The target is the addiction module antidote protein from Candidatus Erwinia dacicola.

Target sequence: MTNKFNNQQEIVEYLNLQAESGYHRVLIAAIRTVVRDKGVDPVAREACMTIDEVGSTLSGKTEPSFSAILKITKALRLKLHFTIA

Starting nanobody, numbered sequentially along the chain: QVQLQESGGGLVQAGGSLRLSCAASGRTAFIFGVGWFRQAPGKEREFVATIFLQLGETYYTDSVKGRFTISRDNAKNTVYLQMNSLKPDDTAVYYCAAGLKYSEYHPRPGSYDYWGQGTQVTVSS

The two are predicted to dock like this:
Amino acid sequence: MTNKFNNQQEIVEYLNLQAESGYHRVLIAAIRTVVRDKGVDPVAREACMTIDEVGSTLSGKTEPSFSAILKITKALRLKLHFTIA
Amino acid sequence: QVQLQESGGGLVQAGGSLRLSCAASGRTAFIFGVGWFRQAPGKEREFVATIFLQLGETYYTDSVKGRFTISRDNAKNTVYLQMNSLKPDDTAVYYCAAGLKYSEYHPRPGSYDYWGQGTQVTVSS
Repeated sequence: MTNKFNNQQEIVEYLNLQAESGYHRVLIAAIRTVVRDKGVDPVAREACMTIDEVGSTLSGKTEPSFSAILKITKALRLKLHFTIA
Repeated sequence: QVQLQESGGGLVQAGGSLRLSCAASGRTAFIFGVGWFRQAPGKEREFVATIFLQLGETYYTDSVKGRFTISRDNAKNTVYLQMNSLKPDDTAVYYCAAGLKYSEYHPRPGSYDYWGQGTQVTVSS
């Protein structure tokens, strides 16, 4: 399946849906999917990270820093928002 | 919405092979997991295999491990179930199902949001 998003609203919907499990591996995989759709190179440049740093952060093989995740979400033009469960 | 269409079923002799296809259309970007289930006459629908597309993780019921392989072709929006070393006990209608989010309860049919119509697999002695 190819994950192509038509607009920013779809990206927000997708990420929020995958965040519902509370399982960090799922959310990291969802962010990776969005980054691949947007292009790793422009996202890395906007995040002030190397392509390798973005890749390792989102690989699922390491425990990424929360700071790195926030840099990537900001580069995707997203803000964290909490709601009552 | 998501639509799923199974194909590739048929009649095969024991020991043979079949490959089932589950073609997805519609809002496919949101599909996170695809499962295969089967139902023989008079039995409950049973879990066969699941793939979590973004994680690359696969899961199988014990009776098919080593014989069945779930895989995908992203360019074709299609998930496959390769069934080898088929046995008469594998005879059933096979359904594909798609879920929009991860679930650790993925062997349960209720964890899936969309279902295909089913394809018959018959394995003769």

Nothing here was tested at the bench: all structures and effects on binding are a model's predictions.

## Candidate 1: G99A

Should we expect G99A to boost binding?

Result: Yes, a boost is predicted. Neither glycine nor alanine at this CDR3 position keeps hold of the target, so contacts don't explain the gain. Alanine may stiffen the loop. This becomes the current lead.

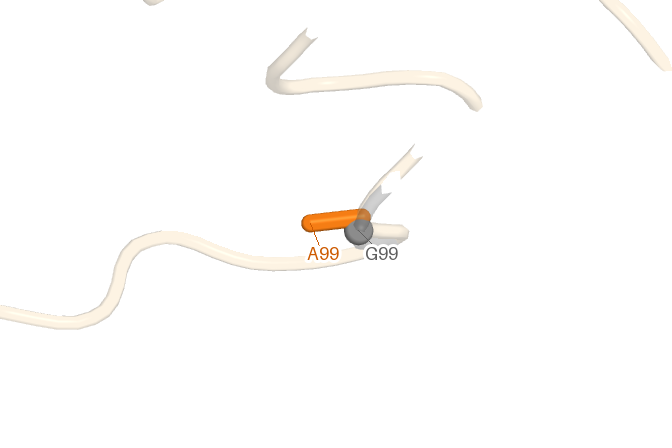
G99A, with no target residue near enough to draw; close-ups show old side chains in gray, new ones in orange and target residues in blue. Each close-up shows one of several predicted models, with close polar atoms joined by dashes; the discussion ignores those that don't recur across predictions.

## Candidate 2: Q54A

True or false: relative to the current lead, Q54A would favor binding.

Result: True, the model predicts. In CDR2, Gln54 hydrogen-bonds to the target's Asn3 and Tyr14 and touches Thr33. Alanine gives these up but keeps a backbone hydrogen bond to target Arg32, and both it and neighboring Leu55 now meet target Ala29. A smaller side chain may let the loop settle against the helix. Q54A is carried forward.

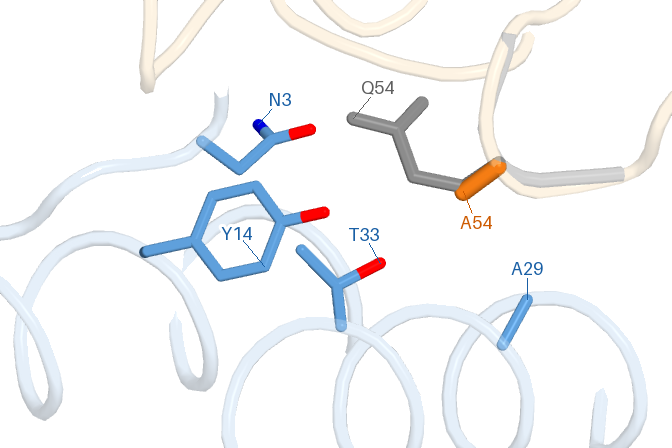
Q54A beside target Asn3, Tyr14, Ala29 and Thr33.

## Candidate 3: K101Y

What happens to binding in the K101Y variant?

Result: It likely goes down. Lys101 in CDR3 lies against the target's Leu17 and forms a salt bridge with Glu20. Tyrosine loses both and only grazes Gln18, suggesting that this spot needs a positive charge.

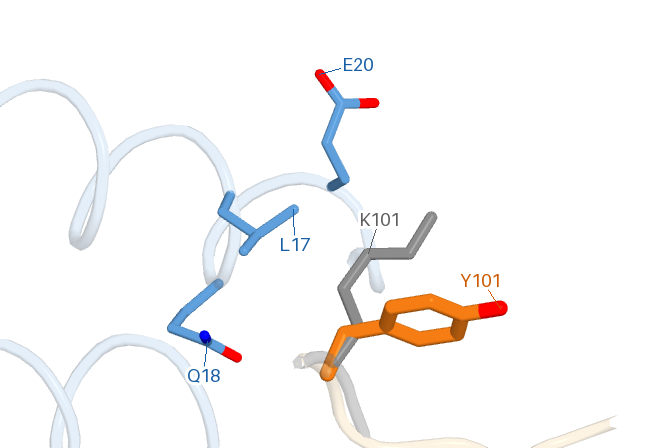
K101Y beside target Leu17, Gln18 and Glu20.

## Candidate 4: F30H+I31M

What does F30H+I31M do to binding?

Result: It is predicted to weaken binding. In CDR1, Phe30 nestles among the target's Phe5, Glu10, Glu13 and Tyr14. Histidine adds a hydrogen bond to the Glu10 backbone but loses Phe5. Met31 trades isoleucine's contact with target Met1 for a brush with Asn3, and binder Arg27 loses its salt bridge to Glu13. Either mutation could be responsible.

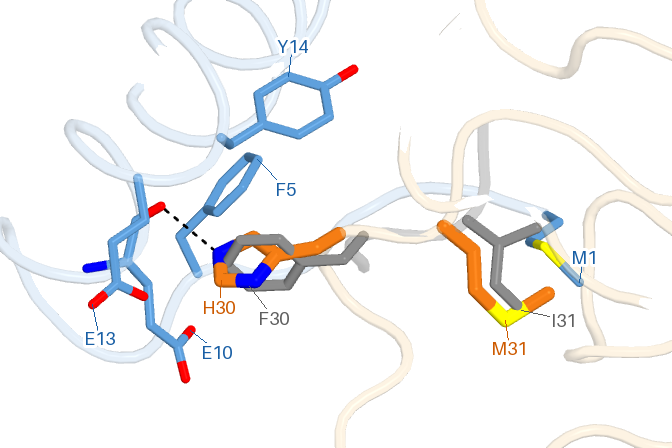
F30H+I31M beside target Met1, Phe5, Glu10, Glu13 and Tyr14.

## Candidate 5: Y102F

Is the Y102F variant a weaker or stronger partner for the target?

Result: Neither, by prediction. Phenylalanine keeps this CDR3 ring against the target's Tyr23 and Val26 but cannot hydrogen-bond to Arg25. The hydroxyl seems dispensable. The current lead keeps tyrosine.

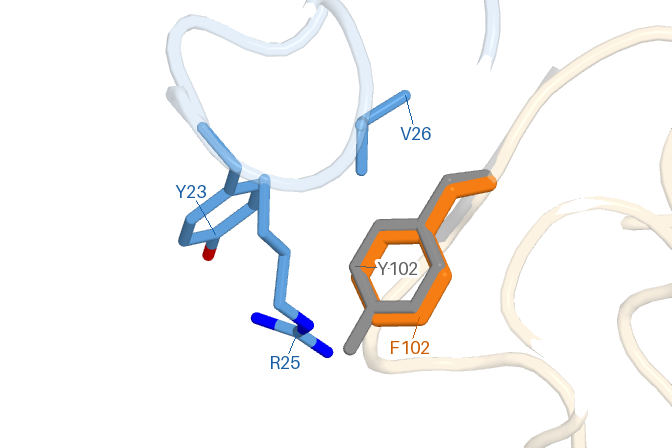
Y102F beside target Tyr23, Arg25 and Val26.

## Candidate 6: L53I

Does the L53I variant bind more tightly than the current lead?

Result: No, it is expected to bind about as tightly. Either hydrophobic side chain at this CDR2 position rests on the target's Met1. The binder's framework Asn74 lets go of Met1 at no apparent cost. Leucine stays.

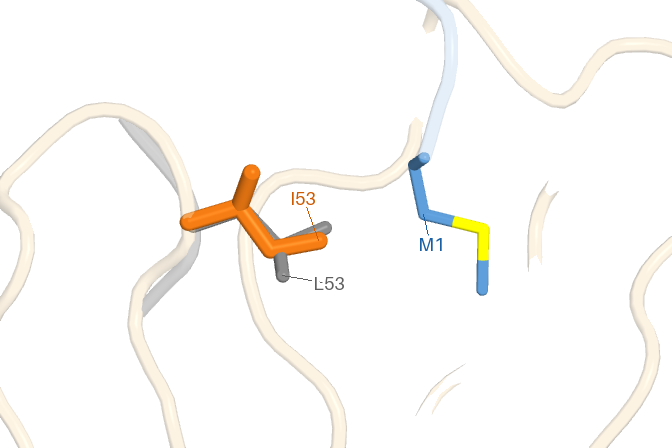
L53I beside target Met1.

## Candidate 7: K101R

Should we expect K101R to boost binding?

Result: No, expect no real change. Arginine loses lysine's contact with the target's Leu17 but preserves the salt bridge to Glu20, which supports charge as the key feature here. Lysine stays.

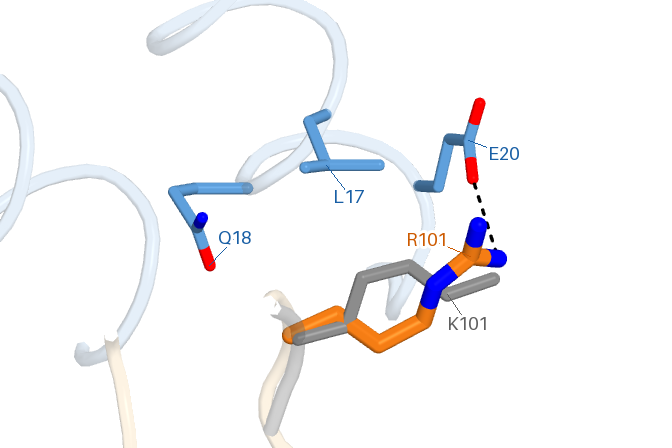
K101R beside target Leu17, Gln18 and Glu20.

## Candidate 8: A29Y+E57L

True or false: A29Y+E57L would favor binding.

Result: False; it is predicted to disfavor binding. Tyr29 in CDR1 reaches the target's Glu10 and hydrogen-bonds to Glu13, while binder Phe30 slips off Glu10 and Tyr14. In CDR2, Leu57 forfeits glutamate's salt bridge to target Arg25. Crowding, lost charge or both could be to blame.

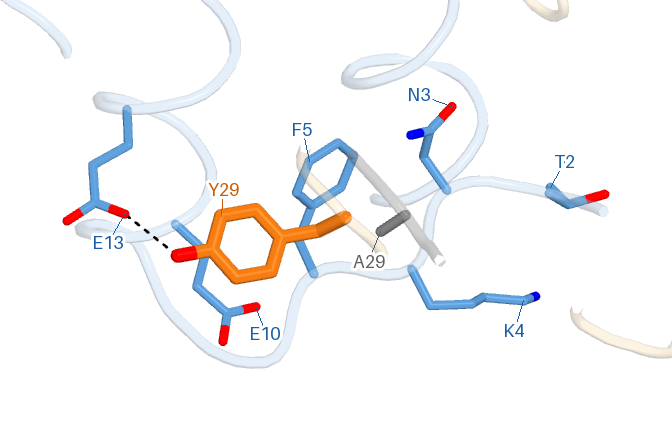
A29Y beside target Thr2, Asn3, Lys4, Phe5, Glu10 and Glu13.

## Candidate 9: F30Y

What happens to binding in the F30Y variant?

Result: It likely drops. Tyrosine gains a hydrogen bond to the target's Glu13 but, like histidine, loses Phe5, and binder Ala29 no longer leans on Asn3. This site may prefer a wholly nonpolar ring.

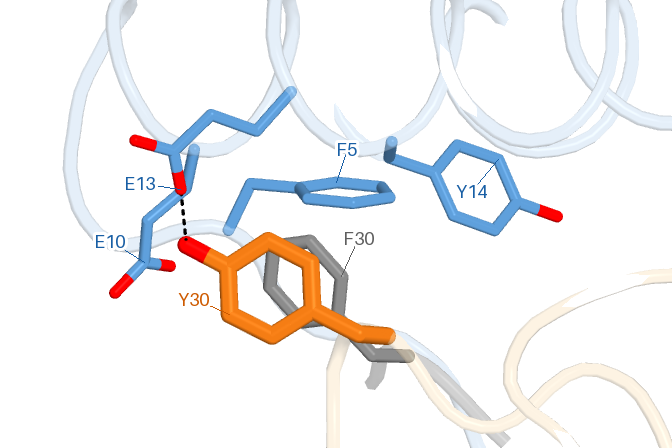
F30Y beside target Phe5, Glu10, Glu13 and Tyr14.

## Candidate 10: L55E

What does L55E do to binding?

Result: It sharply weakens predicted binding. Leu55 in CDR2 covers the target's Arg25, Val26 and Ala29. Glutamate retains only Ala29 and forms a salt bridge with Arg32, while binder Ala54 loses its backbone bond to that arginine. The new charge pair apparently cannot replace the hydrophobic fit.

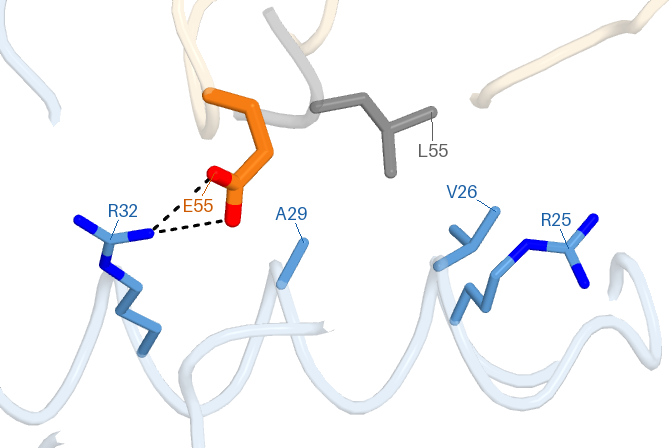
L55E beside target Arg25, Val26, Ala29 and Arg32.

## Candidate 11: I31H

Is the I31H variant a weaker or stronger partner?

Result: Much weaker, the model suggests. Ile31 sits against the target's Met1, whereas histidine finds no lasting contact. Binder Ala29 also loses its backbone hydrogen bond to Asn3. Isoleucine's branched, nonpolar shape may help seat the target's N-terminus.

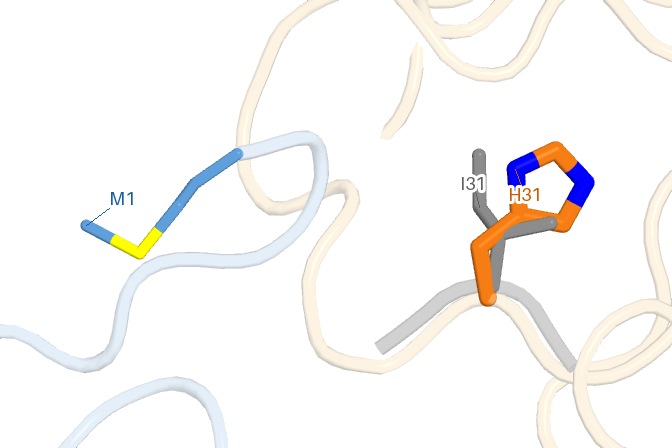
I31H beside target Met1.

## Candidate 12: E104D+P107D

Does the E104D+P107D variant bind more tightly than the current lead?

Result: Yes, tighter binding is predicted. In CDR3, the shorter Asp104 keeps glutamate's hydrogen bond to the target's Tyr23 and now packs against it too. Position 107 makes no lasting contact before or after. The closer fit may help, but neither mutation is tested alone. Both join the current lead.

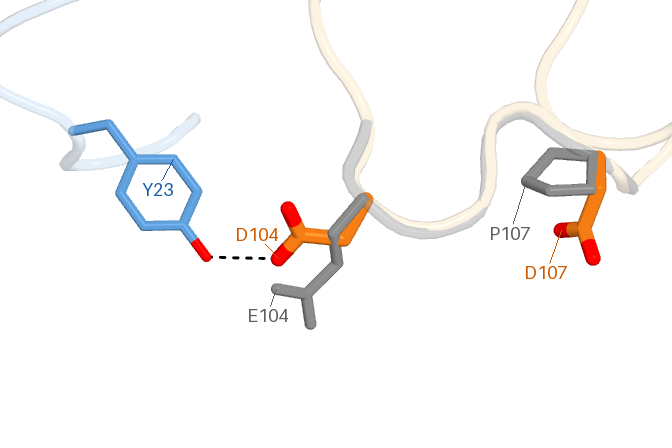
E104D+P107D with target Tyr23.

## Candidate 13: F32I+Y59T

Should we expect F32I+Y59T to boost binding?

Result: No, expect a steep decline. Phe32 in CDR1 spans the target's Gln18 and Val26, but isoleucine reaches only Gln18. Thr59 in CDR2 loses tyrosine's faint touch on target Arg25, and binder Ala54 and Leu55 leave target Ala29. Removing two rings may loosen the packing, though their shares can't be separated.

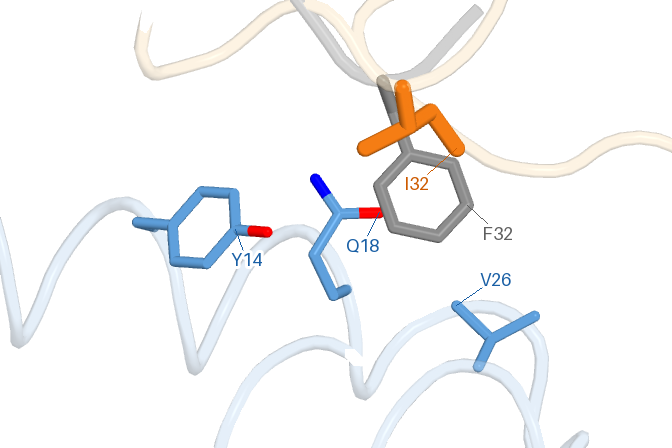
F32I beside target Tyr14, Gln18 and Val26.

## Candidate 14: D104G

True or false: D104G would favor binding.

Result: False; it is predicted to strongly disfavor binding. Glycine loses both the hydrogen bond and the packing with the target's Tyr23, and binder Tyr102 loses its bond to Arg25. Added loop flexibility may compound the damage.

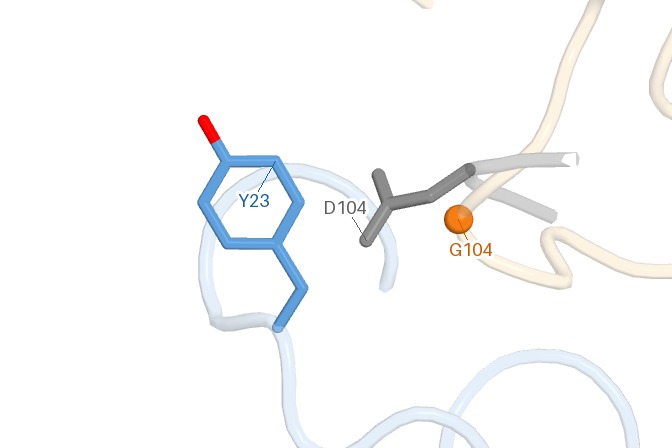
D104G beside target Tyr23.

## Candidate 15: K101Y

What happens to binding when K101Y is made in the current lead, with its two CDR3 aspartates?

Result: It likely goes down again. This time tyrosine does rest on the target's Leu17, but the Glu20 salt bridge is gone. Packing seems a poor substitute for charge here.

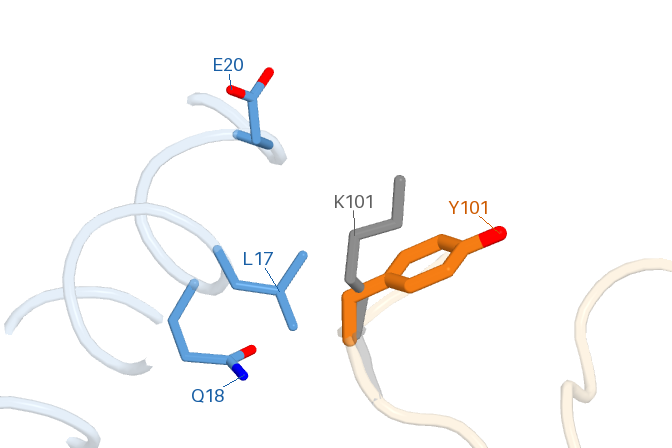
K101Y beside target Leu17, Gln18 and Glu20.

## Candidate 16: T28A

What does T28A do to binding?

Result: Nothing notable; predicted binding holds steady. Thr28 in CDR1 only skims the target's Met1 and Thr2, so alanine has little to lose. Threonine stays.

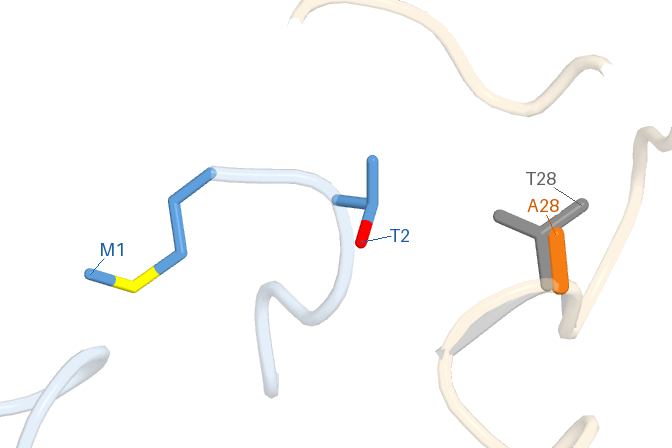
T28A beside target Met1 and Thr2.

## Candidate 17: D104Y

Is the D104Y variant a weaker or stronger partner?

Result: Weaker, according to the model. Despite its size, tyrosine fails to engage the target's Tyr23, and binder Tyr102 again loses its bond to Arg25. Together with the glycine result, this points to a need for a well-placed hydrogen-bond acceptor such as a carboxylate.

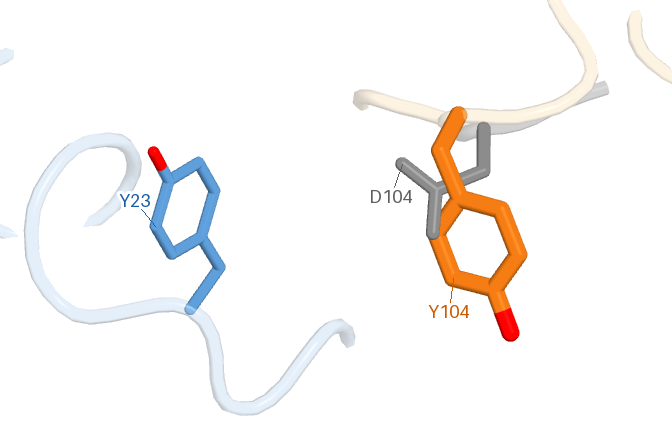
D104Y beside target Tyr23.

## What this target wants

The best design is candidate 12, carrying Q54A+G99A+E104D+P107D. It is predicted to bind far better than the starting nanobody, with a confidently modelled interface.

Final sequence: QVQLQESGGGLVQAGGSLRLSCAASGRTAFIFGVGWFRQAPGKEREFVATIFLALGETYYTDSVKGRFTISRDNAKNTVYLQMNSLKPDDTAVYYCAAALKYSDYHDRPGSYDYWGQGTQVTVSS

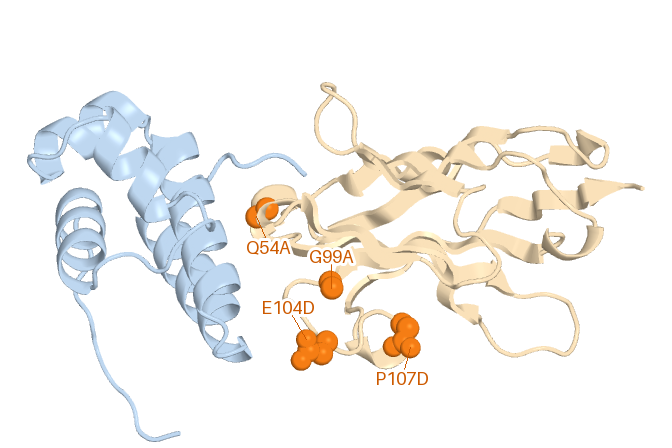
The final complex, with the target in pale blue, the binder in pale orange and side chains that differ from the start as orange spheres.

The predictions favor a largely nonpolar center. Binder Phe30 lies against the target's Glu10, Glu13 and Tyr14, while Ile31 and Leu53 (or isoleucine) meet target Met1. Binder Phe32, Leu55 and an aromatic ring at 102 gather around target Val26. Alanine is preferred to glutamine at binder position 54 and to glycine at 99.

Around that center, they favor lysine or arginine at 101 for target Glu20, and an acidic residue at 104 for target Tyr23, best as Asp104 paired with Asp107. Binder Arg27 and Glu57 form salt bridges to target Glu13 and Arg25, though neither is tested alone.

They disfavor more polar side chains at binder positions 30, 31 and 55, tyrosine at 101, and glycine or tyrosine at 104, along with the pairs A29Y+E57L and F32I+Y59T. Above all, they argue against trading a snug hydrophobic contact for an extra hydrogen bond or salt bridge.